# An antibody Fv against an HTH gntR-type domain-containing protein

An arginine on one helix of the target, an HTH gntR-type domain-containing protein, lay where the antibody's heavy and light chains met, ringed by aromatic side chains and paired with a glutamate. Every structure and binding effect described here was predicted by computation, not measured.

Target sequence: MLIPITKNSPLPAYQQIFNNIEKRILTGELQPEDPLPSIRQLAQDNLVSIITIRRAYSELERKDLIYSRPGLGSFVAQFDANKRQELQIELLRPLLVETVHKARELNIKPAKLVDLLQKIIQEFYAKGGEK

Starting antibody: VH: EVQLQESGPSLVKPSQTLSLTCSVTGDSIGRKSWSWIRKFPGNKLEYMGYILSSGVTFYHPSLKSRISITRDTSKNQHYLQLSSVTTEDTATYYCANSRLDYWGEGTLVTVSA VL: DIVLTQSPATLSVTPGDSVSLSCRASQSVFFQLHWYQQKSHESPRLLIKYVFLLESGIPSRFSGSGSGTDFTLSINSVETEDFGMYFCQQEFDPIFTFGGGTKLEIK

Predicted complex (target, then binder):
Amino acid sequence: MLIPITKNSPLPAYQQIFNNIEKRILTGELQPEDPLPSIRQLAQDNLVSIITIRRAYSELERKDLIYSRPGLGSFVAQFDANKRQELQIELLRPLLVETVHKARELNIKPAKLVDLLQKIIQEFYAKGGEK
Amino acid sequence: EVQLQESGPSLVKPSQTLSLTCSVTGDSIGRKSWSWIRKFPGNKLEYMGYILSSGVTFYHPSLKSRISITRDTSKNQHYLQLSSVTTEDTATYYCANSRLDYWGEGTLVTVSA
Amino acid sequence: DIVLTQSPATLSVTPGDSVSLSCRASQSVFFQLHWYQQKSHESPRLLIKYVFLLESGIPSRFSGSGSGTDFTLSINSVETEDFGMYFCQQEFDPIFTFGGGTKLEIK
Repeated sequence: MLIPITKNSPLPAYQQIFNNIEKRILTGELQPEDPLPSIRQLAQDNLVSIITIRRAYSELERKDLIYSRPGLGSFVAQFDANKRQELQIELLRPLLVETVHKARELNIKPAKLVDLLQKIIQEFYAKGGEK
Repeated sequence: EVQLQESGPSLVKPSQTLSLTCSVTGDSIGRKSWSWIRKFPGNKLEYMGYILSSGVTFYHPSLKSRISITRDTSKNQHYLQLSSVTTEDTATYYCANSRLDYWGEGTLVTVSA
Repeated sequence: DIVLTQSPATLSVTPGDSVSLSCRASQSVFFQLHWYQQKSHESPRLLIKYVFLLESGIPSRFSGSGSGTDFTLSINSVETEDFGMYFCQQEFDPIFTFGGGTKLEIK
């Protein structure tokens, strides 16, 4: 498993790893009960310290996104549908807030921003399966 | 619905060990992580530590020599032990899930001679 | 440890007033900042997570803003059930810390 890690980010490497794996879990790329790579394998694959991966895995475990069995490794957690949707929305809101901040800097009126979002939604969802 | 309930003594003497139990209903604790928090007189909150699903713990550095968080998945309970208490450990103690969105009712523990 | 400084310590208002509560961090916590309410004889209740996200069941008169080191909880038209303590909390650093709190009380 390869994870993009940038030195230019203000976020620590363990947080970038956490964010990437969280996204894979919440998009369904990693499904409930899927095993994660061992800490050693992921550290080797991404050229980061074992300590960095262990911190990322501990954070995933603390947030109940994964669970661990001693001697057997770490696994993607199971969520009920309401909790999964809540977590998916949490993943999206920071991106939307950043977009709104940029729109305000550009003096874009709220109604115009809504119209733009509606057009983007129509474009991507129409391509994705409305046909 | 997840519910958490603290139980244990309300009065502990200095130098003794404070022992509290958190009973969890509505969810299994074995695949989840759990936390302890305390609120001092004067409304100061302190995050004490957590226990992961693996059994690995994290403790606030100021408590690390005195604190132990453990669990018993067969009883669906997790536990706090704080050794060598002083009057400065008088607080309301809460158990919570690791995301801090579910809290127990809290239990006041007074450390007094 | 990241120190969170809340101001004012006490805010006395009449129901219907709009208020803002401040939380300042000693270093950037990015968006890893949460707000809790605690009424007398109750446990803390999560209001807002990640600066902006209202928890389920929290009235829309509550809102959050800020980033980095400077954060604000706003209450539009305070209601009588809103009186109590408000705490900010950061989870950017592994040693989680809370602010000292702001008491919202009736004038």

Numbered sequentially along each chain, as all residues are here, that arginine was R62. Antibody residues are marked heavy or light, and unmarked residues belong to the target. Each mutant was compared with the parent sequence, meaning the best design up to that point.

## The light-chain edge and the heavy CDR2 turn

The first mutant carried light F52Y, at a phenylalanine that rested against V97. The predicted effect was neutral, and the parent sequence was retained. Tyrosine kept the V97 contact, suggesting that its hydroxyl added little.

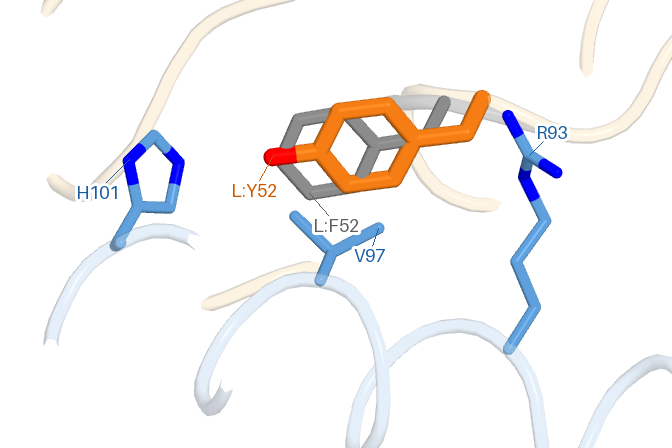
Light F52Y near R93, V97 and H101, with the old side chain gray, the new one orange and target residues blue. The close-ups each come from a single predicted structure, whose polar contacts are dashed; a bond that most other predictions lack is treated as absent in the text.

Light F52Y was next combined with light Q32K and light L53S, where the glutamine had grazed Q15 and the leucine had lain against E90 and R93. Neither gain nor loss was predicted, and the set was not adopted. The tyrosine touched P94 and V97, the lysine sat near the like-charged K63, the serine scarcely reached the leucine's partners, and heavy D101 lost its salt bridge to K83.

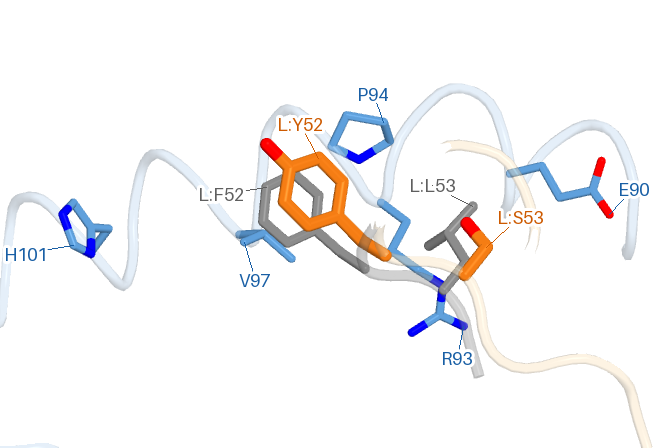
Light F52Y and L53S with E90, R93, P94 and V97.

Heavy G55L placed a side chain at a position with no persistent target contact. Predicted binding was essentially unchanged, so the glycine stayed. The leucine also found no steady partner.

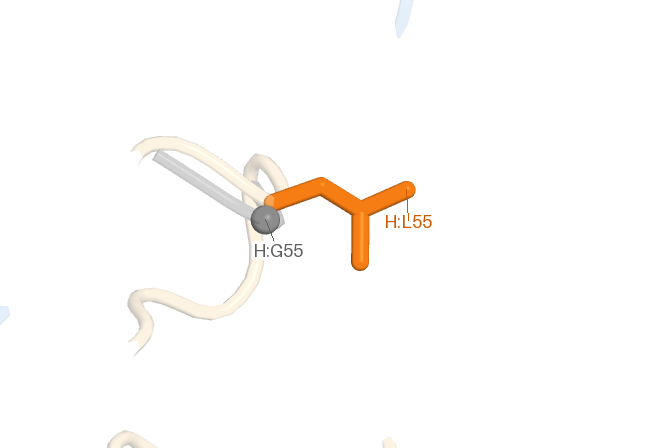
Heavy G55L, with no target residue near enough to draw.

## The surroundings of R62

Heavy S98E, light F30L and light F96K were introduced together. Heavy S98 had hydrogen-bonded to the R62 backbone, light F96 had packed against R62, and light F30 had touched L11. A large predicted loss followed, and the mutant was discarded. No reliable bound arrangement emerged. New charges beside R62 may have been disruptive, but no single substitution could be blamed.

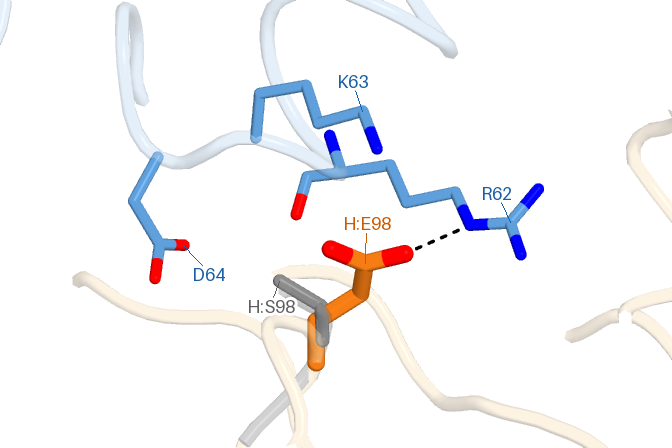
Heavy S98E beside R62, K63 and D64.

Another mutant combined heavy S33K, L52H and R99K. The serine had hydrogen-bonded to E61 and D64, the leucine had covered S58, E61 and R62, and the arginine had linked the K63 backbone to E90. The set was predicted to destabilize the complex severely and was dropped. The antibody could not be placed with confidence, perhaps partly because lysine did not fit the serine's space.

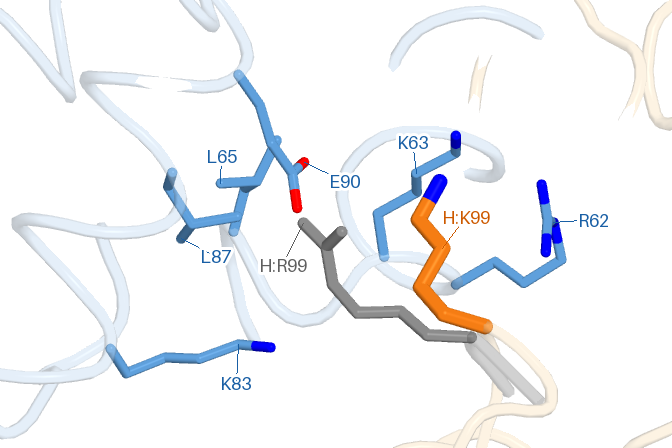
Heavy R99K, laid onto the pose of the parent sequence, near R62, K63, K83 and E90.

Light F96I, on its own, exchanged the ring lying against R62 for a smaller, branched side chain. The predicted effect was positive, and this mutant became the parent sequence. Isoleucine only brushed R62, while light Q32 gained a hydrogen bond to Q15. Removing bulk without adding charge may have let the light chain settle more favorably.

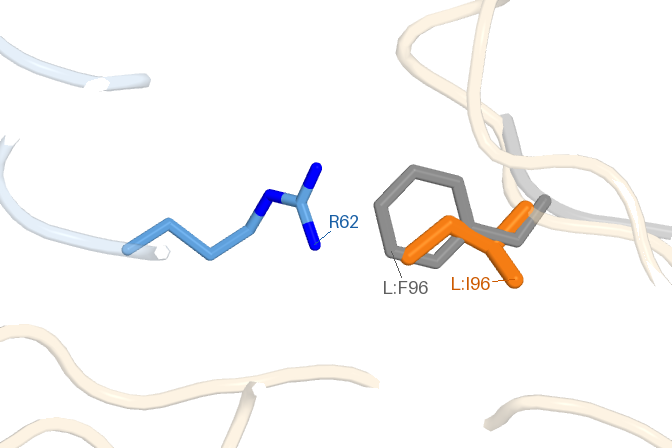
Light F96I beside R62.

## The CDR2 loops and the E61 to D64 stretch

Light F52Y was tried in this background, where the phenylalanine touched R93, P94 and V97 and its backbone bonded to R93. The predicted effect was negligible, and phenylalanine was kept. Tyrosine preserved all but the P94 contact, so the two rings appeared interchangeable.

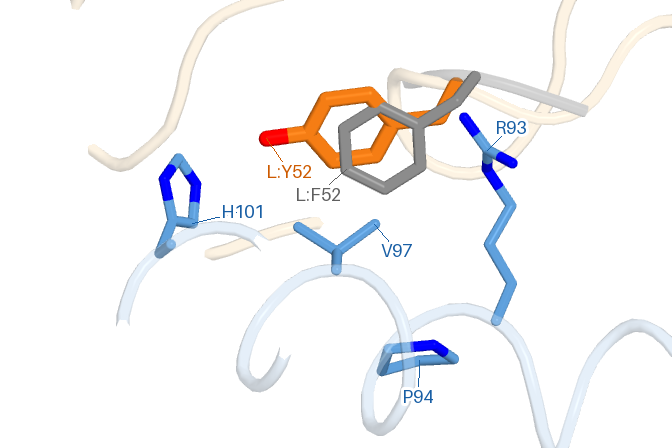
Light F52Y among R93, P94, V97 and H101.

Heavy L52R, S53K and S54R altered the loop over E61. The leucine had spanned S58, E61 and R62, both serines had hydrogen-bonded to E61, and heavy S53 had also engaged Y67 and the S68 backbone. The predicted effect was strongly negative, and the parent sequence stood. No dependable model of the complex resulted. Although positive charge might seem to suit E61, long side chains probably could not reproduce the close hydrogen bonds, and R62 may have repelled them.

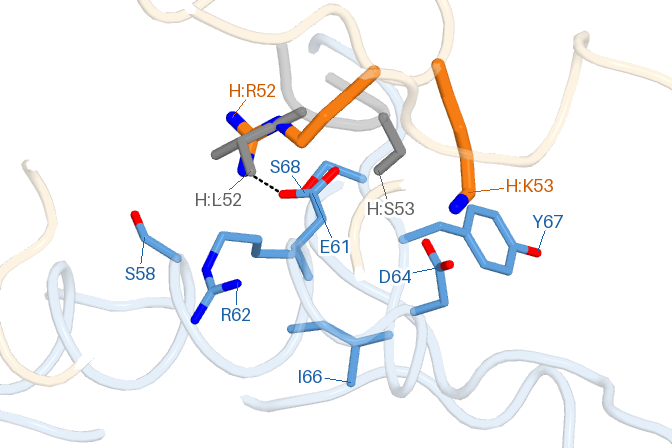
Heavy S53K and L52R with S58, E61, R62, Y67 and S68.

Heavy S33H and R99Y were paired with light P94W. The original residues had contacted, respectively, the E61 to D64 stretch, K63 and E90, and R55. This mutant was rejected with a large predicted loss. Its binding geometry was uncertain, leaving crowding by the aromatic rings and removal of the E90 salt bridge as possible causes.

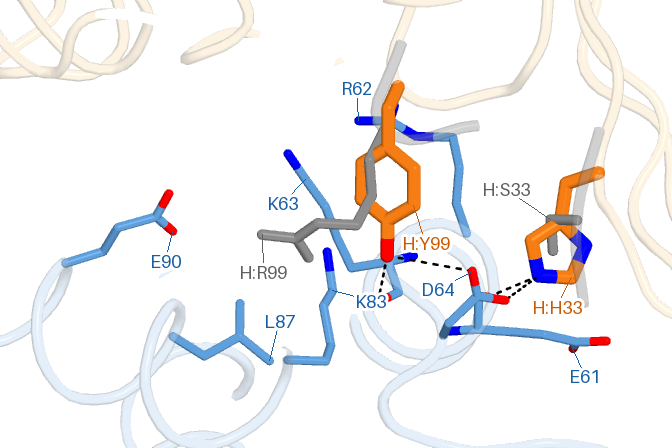
Heavy R99Y and S33H with E61, R62, K63, D64 and E90.

Heavy S98N enlarged the serine that touched R62 and bonded to its backbone. The substitution was predicted to destabilize the complex and was not kept. Asparagine made the same contacts, so these did not explain the result, though space there may have been tight.

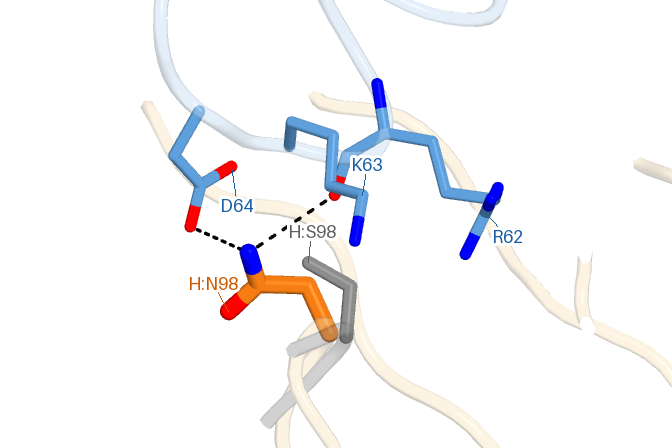
Heavy S98N next to R62, K63 and D64.

The next mutant carried heavy R31K, heavy S53E and light F92L. The arginine had formed a salt bridge with E33 and contacted Y67, the serine had engaged E61, Y67 and S68, and the phenylalanine had met P12 and Y14. The predicted loss was large, and none was carried forward. The lysine had no lasting contact, the glutamate faced the like-charged E61, and the leucine traded P12 for Q15. Heavy S33 also lost its hydrogen bonds, although heavy CDR3 gained contacts with R62 and D64. Charge repulsion and the missing arginine contacts plausibly both contributed.

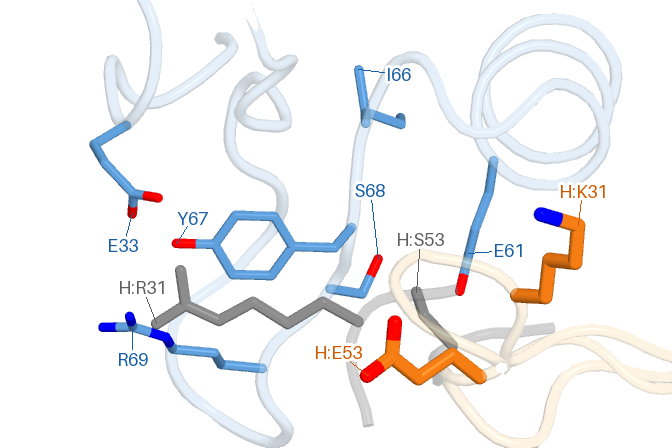
Heavy S53E and R31K with E33, E61, Y67 and S68.

Heavy S33G and S53G removed serine side chains that hydrogen-bonded to E61, while light F52W enlarged the ring on R93, P94 and V97. Their joint predicted effect was negative, leaving the parent sequence in place. Heavy G33 only grazed D64, heavy G53 kept just a backbone bond to E61, and the tryptophan lay on I89 and R93. Contacts gained elsewhere apparently did not make up for the lost hydroxyls, though the tryptophan's share was unknown.

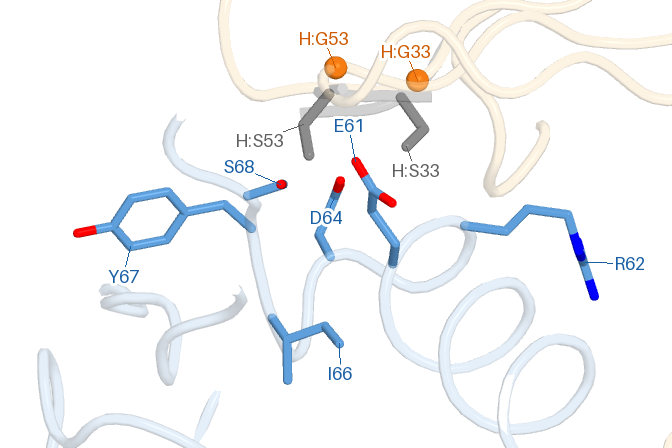
Heavy S53G and S33G with E61, R62, D64, Y67 and S68.

Heavy L52E put an acid in place of the leucine covering S58, E61 and R62. It brought a predicted loss and was set aside. The glutamate gained a salt bridge to R54 and a hydrogen bond to S58, but it lay near E61, and heavy S33, S53 and S54 each gave up contact. Repulsion and a disturbed network probably outweighed the new pairing.

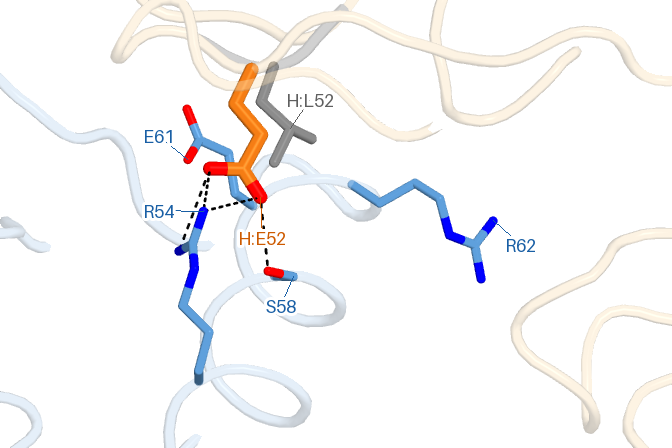
Heavy L52E with R54, S58, E61 and R62.

## The heavy chain at D64 and K83

Heavy G55L, S98G and D101E were made together. The glycine had lacked a steady partner, the serine had bonded to the R62 backbone, and the aspartate had paired with K83. The combination was predicted to stabilize the complex and became the parent sequence. Heavy G98 bonded to R62 through its own backbone, heavy E101 kept the K83 salt bridge despite nearby E86, and heavy L55 remained unengaged. Since heavy G55L alone had been neutral earlier, the other two were the likelier contributors. A preference for less bulk at heavy 98 would fit the asparagine and glutamate mutants, but the glycine was never tested alone.

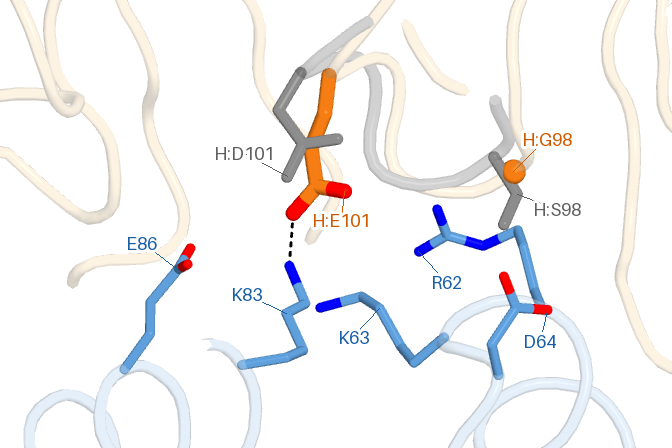
Heavy S98G and D101E with R62, K63, D64, K83 and E86.

Heavy K32G removed a side chain that lay against D64. A loss was predicted, and lysine was retained. Glycine hardly reached D64, and heavy R99 lost its bond to the K63 backbone, suggesting that the lysine also supported the neighboring loop.

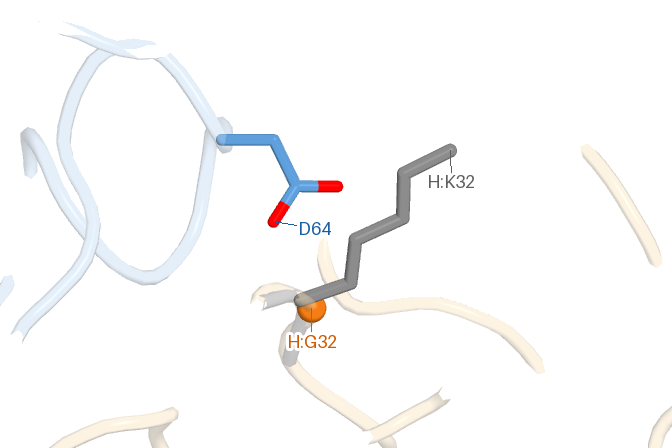
Heavy K32G beside D64.

## The light chain along E86 to R93

Light L53T replaced the leucine resting on E90 and R93 with a smaller, polar residue. Predicted stability stayed about level, and the substitution was not adopted. Threonine touched R93 and hydrogen-bonded to it, perhaps offsetting the lost E90 packing.

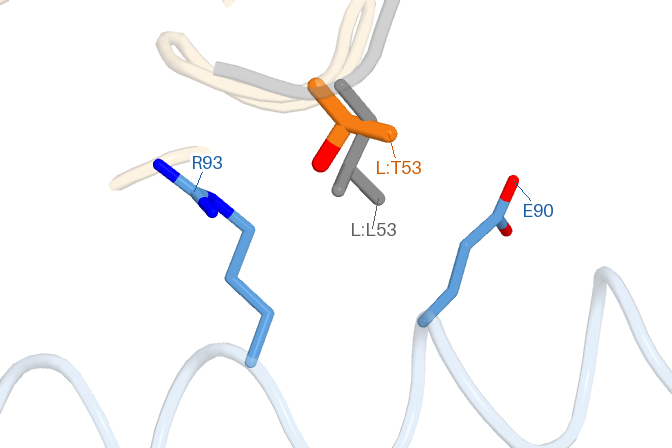
Light L53T with E90 and R93.

Light E55L removed a negative charge close to E86. The predicted effect was neutral, so the parent sequence remained. Leucine made no regular contact, and the apparent repulsion had probably cost little.

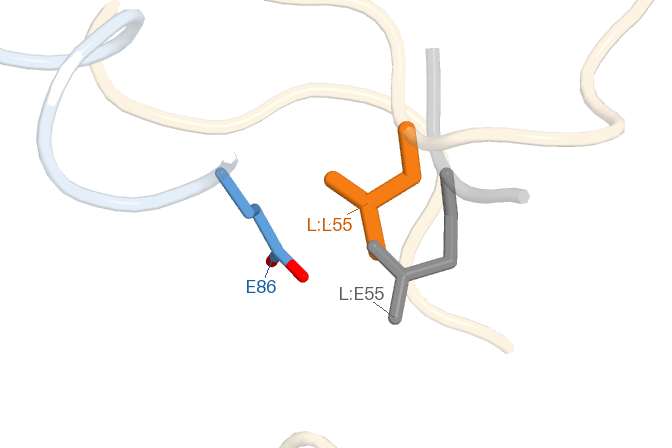
Light E55L near E86.

## What the predictions favored

The best design carried light F96I and heavy G55L, S98G and D101E. It showed a predicted gain over the starting antibody, with a confidently modelled interface.

Final sequence: VH: EVQLQESGPSLVKPSQTLSLTCSVTGDSIGRKSWSWIRKFPGNKLEYMGYILSSLVTFYHPSLKSRISITRDTSKNQHYLQLSSVTTEDTATYYCANGRLEYWGEGTLVTVSA VL: DIVLTQSPATLSVTPGDSVSLSCRASQSVFFQLHWYQQKSHESPRLLIKYVFLLESGIPSRFSGSGSGTDFTLSINSVETEDFGMYFCQQEFDPIITFGGGTKLEIK

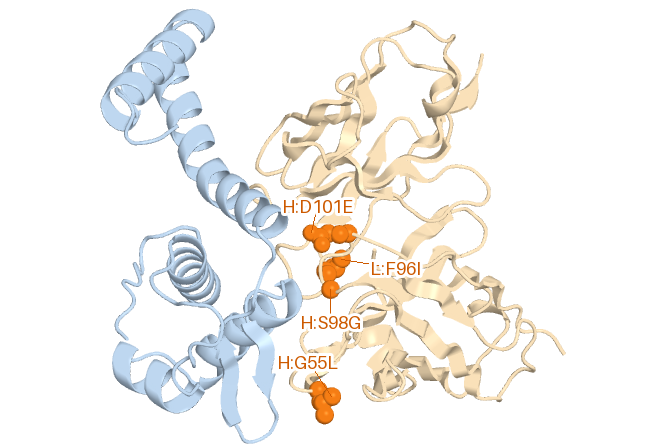
The whole final complex, with the target pale blue, the antibody pale orange and side chains that differ from the start as orange spheres.

The predictions favored a close fit around E61 to D64: small hydrogen-bonding serines at heavy 33, 53 and 54, leucine at heavy 52 and lysine at heavy 32. Around R62, which heavy Y50 packed against and light E91 paired with, they favored isoleucine over phenylalanine at light 96 and probably minimal bulk at heavy 98. Salt bridges framed this center, from heavy R31 to E33, heavy R99 to E90, an acid at heavy 101 to K83, and light K49 to E86 and E90, although their separate contributions were not established.

Light 52, 53 and 55 and heavy 55 tolerated the single substitutions tried without predicted benefit. The predictions argued against an acid beside E61 and, on the evidence of combined substitutions, against bulky or newly charged side chains in the center and against removing the serine hydroxyls at heavy 33 and 53.